Interviewer: The target is a LUD domain-containing protein from Actinomycetes: MERAADALAARGFGVEILADLDAVRARVRELVAEDESVYTTASETLRLSGIDEDLNSDRYPGAVKPQVLIMDREAEADEIRHLLATPDVVIGSAVALTETGSLLVASGSGSQLPAYTGGAARAIWIVGAQKVVPDLSAAMRRLEEHALPLETARTESAYGVPSTVSQLVVFHAPTRFTEGIVLLLREAVGH

The starting design is a 92-residue minibinder: GLIDKRKNAKLLFTKSYNIIDPEDGKDKRVTLRYMIIYKDPDVYTLLELKRVANAKGKEVKREALLSTITKQQAEDVIDEKLDEGFSYEFVN

Predicted structure:
């Protein structure tokens, strides 16, 4: 964990190591101002921690997902696309972090990727200890052998279809216009 | 009441109308939407949207609000929107 944190910090990410989900939940409250727009991506970690519920409550009037929910998906498709792409803050999880200082985000829909790749002013990743791997080869094995099968089991149980990875992005550094912050949990959470 | 017919579904009200915008004298279309979402026995989420579009259909203004309301407040909103001539639908 510390080796990954040092490598990520050397590449320009802000990195904090936190003990548990309660500590992360409290830290996110400090990092996200109530007047900022925030896009909470689909993440078991965000669900289990209560962060998704916190950031999509009436305390955060700029929360993106409730706005998208009430919009007309066909008539307002362009506005939805822009809203998802340019929040003040995007927050979610990653599928893996490497001890060489790389961070991997997998997406089925692609909806969070514009914000993470340069649209947001700040990107926050919340990542459990079990997702730290030695290098990119190990990260790809983790995705293919552990994360995708577990997510596929969930989507098959819930919706009757397998999960897919339509895009995978490897971040070797924060993007030029987006501050990148990684919150590493000492405990294991998510897939 | 409507709230009891499909309480696990979201209830969406919509109304649109045209105006002449006093700031620039041009035709605009205003769309108002209200969505009521059941959370717990006396806890509902109210989402509100006001969208203003120009003659080409391009959005020029959007205002959105999320609030937490009681069941009685949700029923009051429903009655008000029906009286004001909103159309409604249940959404999943």
């Amino acid at each position: 964990m510390e080796r990954a944190a040092d490598a990520l910090a050397a590449r320009g990410f802000g990195v904090e190591i936190l003990a548990d989900l309660d500590a992360v939940r409290a830290r996110v409250r400090e990092l996200v101002a109530e007047d900022e727009s925030v896009y909470t991506t689909a993440s078991e970690t965000l669900r289990l921690s209560g962060i998704d519920e916190d950031l999509n409550s009436d305390r955060y009037p700029g929360a993106v997902k409730p706005q998208v929910l009430i919009m007309d998906r066909e008539a307002e498709a362009d506005e939805i696309r822009h809203l998802l792409a340019t929040p003040d803050v995007v927050i979610g999880s990653a599928v893996a972090l490497t001890e060489t200082g790389s961070l991997l985000v997998a997406s089925g829909s692609g909806s969070q990727l514009p914000a993470y790749t340069g649209g947001a002013a700040r990107a926050i990743w919340i990542v459990g200890a079990q997702k730290v791997v030695p290098d990119l080869s190990a990260a790809m094995r983790r995705l293919e052998e552990h994360a995708l099968p577990l997510e596929t089991a969930r989507t098959e149980s819930a919706y009757g279809v397998p999960s897919t990875v339509s895009q995978l992005v490897v971040f070797h550094a924060p993007t030029r216009f987006t501050e990148g912050i990684v919150l590493l949990l000492r405990e294991a959470v998510g897939h | 009441g409507l709230i009891d017919k499909r309480k696990n579904a979201k209830l969406l009200f919509t109304k649109s109308y045209n105006i002449i915008d006093p700031e620039d004298g041009k035709d605009k279309r205003v769309t108002l939407r209200y969505m009521i979402i059941y959370k717990d026995p006396d806890v509902y989420t109210l989402l509100e949207l006001k969208r203003v579009a120009n003659a080409k259909g391009k959005e020029v203004k959007r205002e959105a609000l999320l609030s937490t309301i009681t069941k009685q407040q949700a029923e009051d909103v429903i009655d008000e929107k029906l009286d004001e001539g909103f159309s409604y639908e249940f959404v999943n």

Where do they meet?

Designer: Four binder strands face a hydrophobic patch formed by the target's P66, L69, I70 and M71. Around it lie the target's polar Q67 and acidic D58, D72, E76 and E79. All structures and binding effects here are computed, not measured, and may be mistaken.

Interviewer: Binder S67, on the fourth strand, only grazes target D58. What does S67->H do?

Designer: That variant is predicted to bind far worse, with no reliable placement on the target. Serine's faint contact doesn't explain so large a drop.

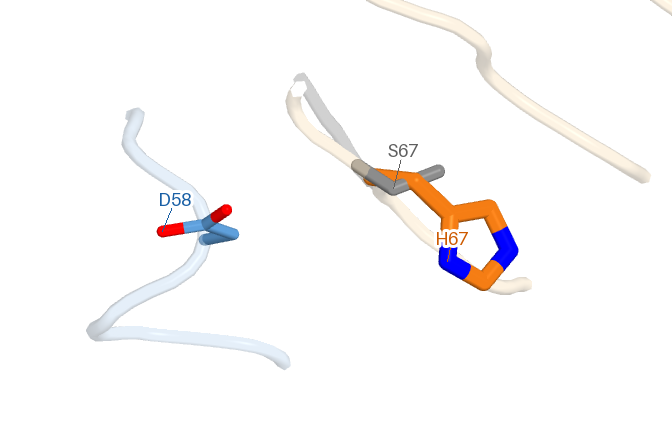
S67->H beside target D58, with the old side chain gray, the new one orange and the target's residues blue. Each close-up shows one of several predicted models, with close polar atoms joined by dashes; the text goes by what most predictions agree on, which may be fewer bonds.

Interviewer: On the same strand, R62 hydrogen-bonds to target Q67 and rests against M71 and L83. What about R62->I?

Designer: It is expected to hurt badly, and the binder's position becomes uncertain. Isoleucine probably lacks the reach for those contacts, and its side chain cannot hydrogen-bond.

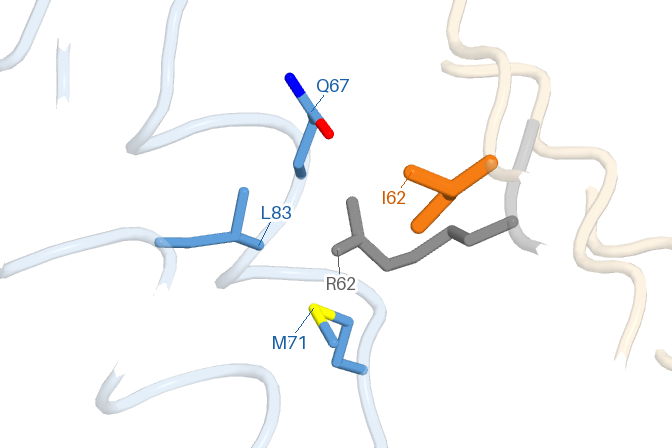
R62->I with target Q67, M71 and L83.

Interviewer: Binder R51, on the third strand, forms salt bridges with target E76 and E79. How does R51->T fare?

Designer: Predicted affinity is much lower, and no dependable complex emerges. A short, neutral threonine presumably leaves those acids without a positive partner.

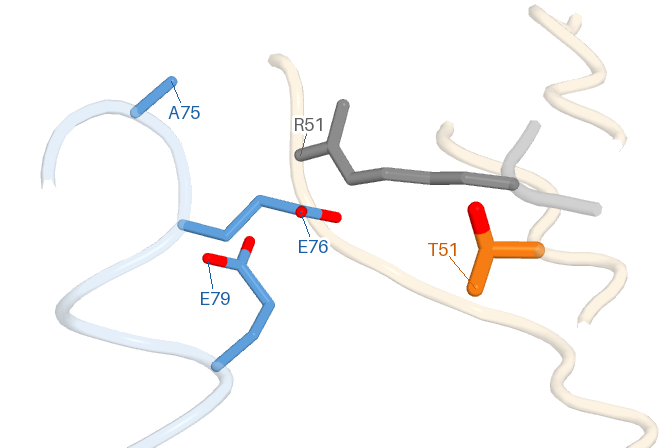
R51->T with target A75, E76 and E79.

Interviewer: R33, on the second strand, hydrogen-bonds to the backbone of target I70 and lies against I70 and D72. And R33->Y?

Designer: It is a far poorer predicted binder, without a trustworthy pose. A rigid ring may be unable to reach that backbone as flexible arginine does.

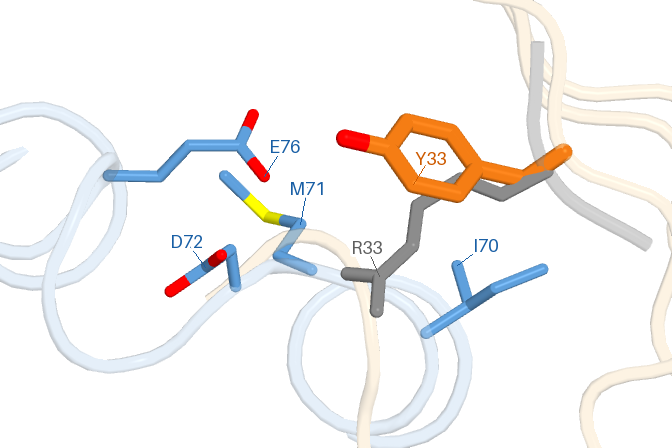
R33->Y laid onto the earlier design's pose, with target I70, M71, D72 and E76.

Interviewer: Binder L49 touches target I70 and M71, while binder L66 touches target S57, D58 and P66. What happens with L49->P and L66->F together?

Designer: The pair is expected to make a much weaker binder, and its contacts cannot be read reliably. Proline could disrupt the third strand's backbone hydrogen bonding, but neither mutation is seen alone.

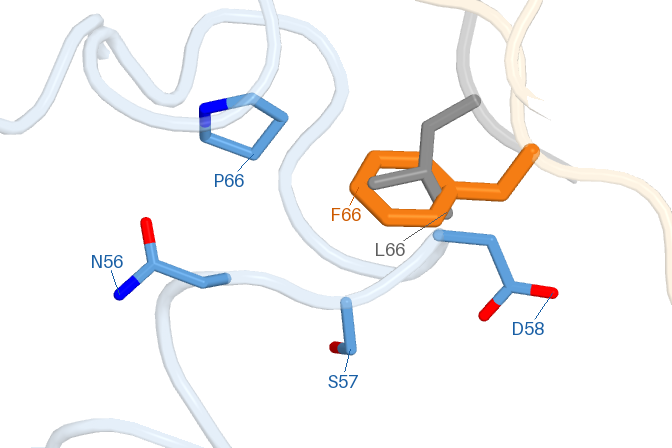
L66->F with target N56, S57, D58 and P66.

Interviewer: L12, on the first strand, just brushes target I70. What does L12->V give?

Designer: A variant predicted to bind far worse, with no settled position. The contacts don't account for it, though leucine might support neighboring binder side chains.

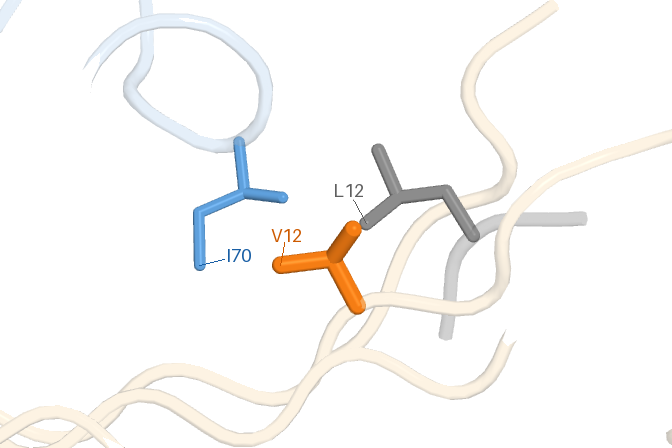
L12->V with target I70.

Interviewer: M35, on the second strand, covers target L69 and I70, and binder R62 meets target Q67, M71 and L83. How about M35->I with R62->M?

Designer: Together they are expected to hurt greatly, leaving no credible pose. Branching at 35 could spoil the fit, and methionine at 62 lacks arginine's hydrogen-bond donors, so either may contribute. The starting design remains the current lead.

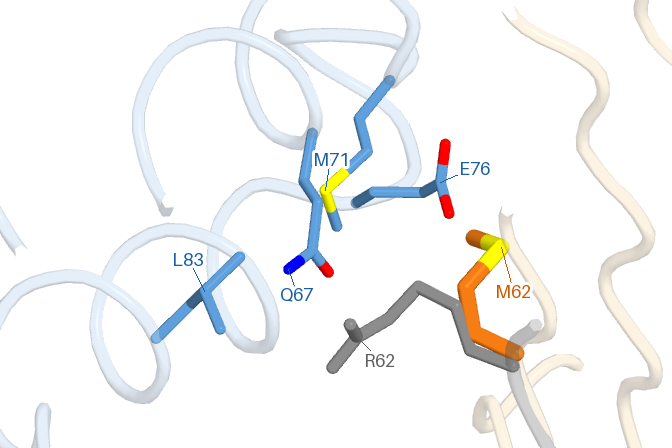
R62->M laid onto the earlier design's pose, with target Q67, M71, E76 and L83.

Interviewer: E59, in a binder loop, touches target E79 and sits near E76, both negative like itself. A64, on the fourth strand, touches target Q67. What about E59->S with A64->L?

Designer: Predicted affinity is about unchanged, so neither is kept. S59 hydrogen-bonds to target E79 through backbone and side chain, and L64 contacts target P66 and Q67. However, binder L49 leaves target M71, R62 loses its hydrogen bond to target Q67, and T68 loses its backbone hydrogen bond to target D58. Gains and losses may cancel.

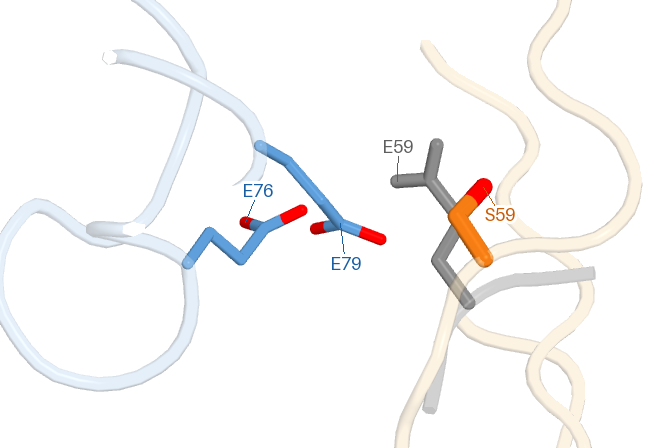
E59->S with target E76 and E79.

Interviewer: And E59->T alone, replacing that same glutamate beside the target's acids?

Designer: This is expected to be a stronger binder, and it becomes the current lead. T59 sits against target E79 and hydrogen-bonds to it through backbone and side chain, although binder R51 loses its salt bridge to E79. Trading charge repulsion for hydrogen bonding likely outweighs that loss.

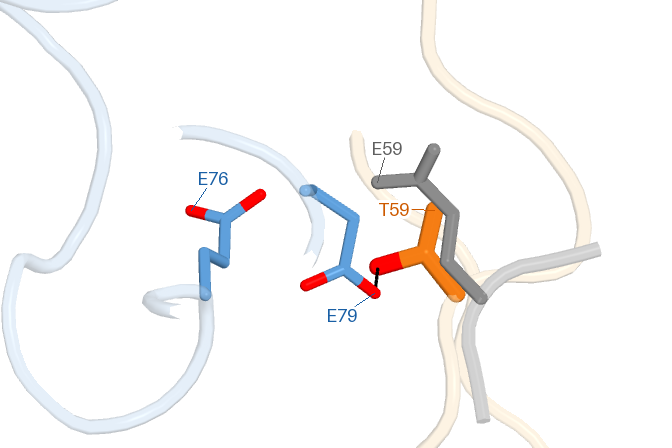
E59->T with target E76 and E79.

Interviewer: L66, on the fourth strand, lies against target S57, D58 and P66. What does L66->N do?

Designer: It is expected to help, and it joins T59 in the current lead. N66 hydrogen-bonds to the backbone of target N56 while still touching D58. An amide seems better suited than leucine to this polar edge.

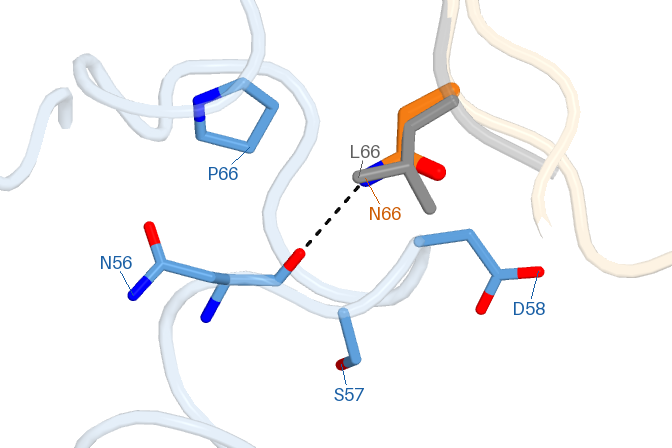
L66->N with target N56, S57, D58 and P66.

Interviewer: From that asparagine, bonded to target N56 and touching D58, what does N66->Q change?

Designer: The variant is predicted to bind about equally well, so N66 stays. Glutamine keeps the bond to target N56's backbone and touches S57 and D58. Apparently either length can deliver the amide.

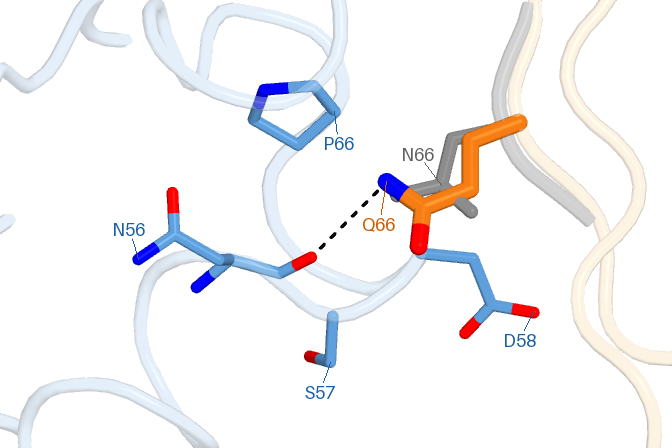
N66->Q with target N56, S57, D58 and P66.

Interviewer: G57, in the binder's loop, has no lasting contact with the target. How does G57->I fare?

Designer: It is a poorer predicted binder and is set aside. Isoleucine finds no consistent contact either. Binder R33 gains contact with target D72 and R51 regains its salt bridge to target E79, but T59 loses its packing and side-chain hydrogen bond there, and R62 its bond to target Q67. Glycine may allow a loop shape that isoleucine resists.

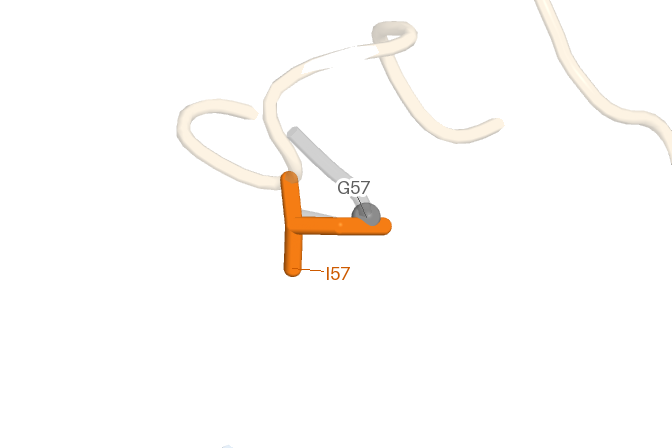
G57->I, with the old binder laid onto the new pose and no target residue near enough to draw.

Interviewer: Next door, binder K58 skims target E79, while R62 bonds to target Q67 and touches M71. What about K58->R with R62->M?

Designer: Predicted affinity is lower, and the current lead stands. R58 has no persistent target contact, and M62 rests on target M71 and E79 without bonding to Q67. That missing bond is a plausible cause, consistent with the other R62 replacements, but the two mutations aren't separated.

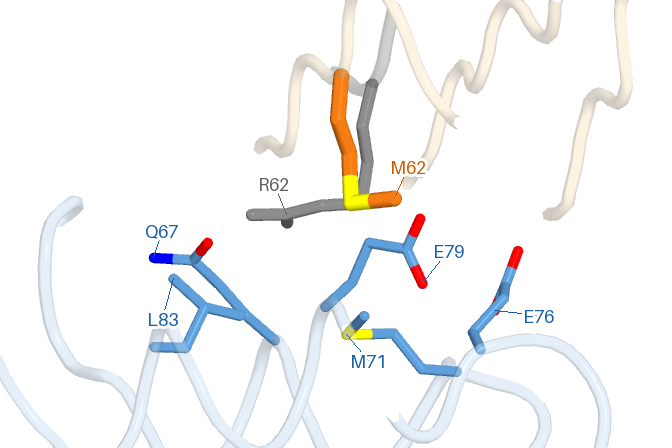
R62->M with target Q67, M71, E76, E79 and L83.

Interviewer: Binder N66 still bonds to target N56's backbone and touches D58. And N66->T?

Designer: That is expected to be a weaker binder, so asparagine is retained. Threonine touches target D58 but makes no bond to N56. It is probably too short, which suggests polarity alone isn't enough.

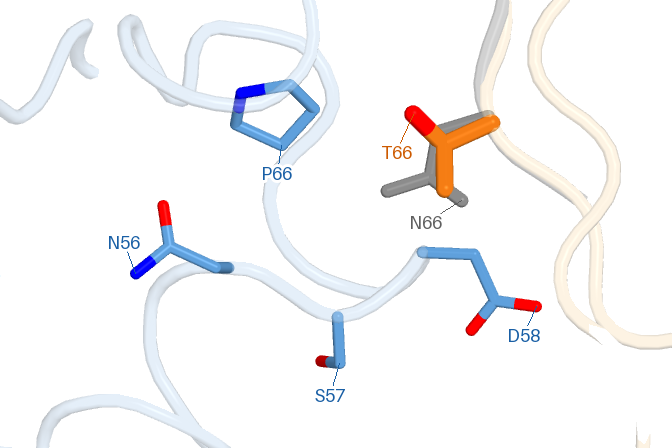
N66->T with target N56, S57, D58 and P66.

Interviewer: Binder L49 contacts target I70 and M71, and A64, on the adjacent strand, contacts target Q67. What do L49->A and A64->F do together?

Designer: The variant is predicted to bind better and becomes the current lead. A49 keeps only target I70, while F64 spreads over target P66, Q67 and I70. The ring likely buries more hydrophobic surface, perhaps in room that alanine frees, but neither mutation can be credited alone.

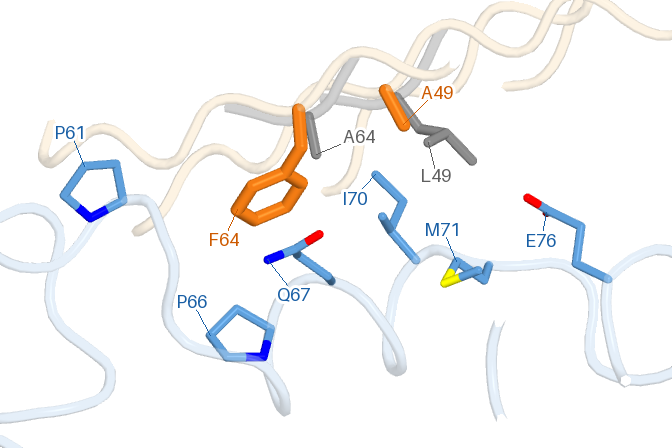
A64->F and L49->A with target P61, P66, Q67, I70, M71 and E76.

Interviewer: Which design comes out best overall?

Designer: The one carrying L49->A, E59->T, A64->F and L66->N. It is a far better predicted binder than the start, with a confidently modelled interface: GLIDKRKNAKLLFTKSYNIIDPEDGKDKRVTLRYMIIYKDPDVYTLLEAKRVANAKGKTVKREFLNSTITKQQAEDVIDEKLDEGFSYEFVN

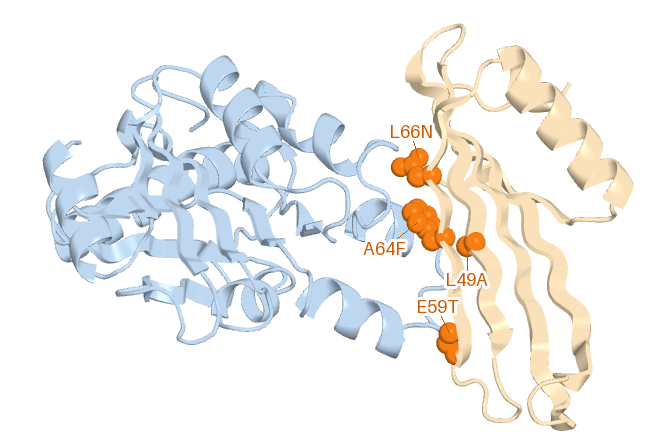
The whole final complex, with the target pale blue, the binder pale orange and side chains that differ from the start as orange spheres.

Interviewer: So what does this target want from a binder?

Designer: The predictions favor a hydrophobic center with polar anchors around it. Binder M35, L47, A49 and F64 cover the target's P66, L69 and I70, with binder K10 also against L69. The small residue at 49 and the aromatic at 64 are favored as a pair.

Around that center, they favor arginines: R33 for the backbone of target I70 and M71, R51 for target E76 and the backbone of A75, and R62 for target Q67. An amide at binder position 66 reaches target N56's backbone, and binder T68 hydrogen-bonds to target D58. At binder position 59, neutral threonine is preferred to glutamate, although its contact with target E79 is not among those in the final model.

They argue against an acid facing the target's glutamates, replacing those arginines, a bulky residue at binder G57 and, less certainly, proline within a strand. They also favor keeping binder L12 and S67, even though both hardly touch the target.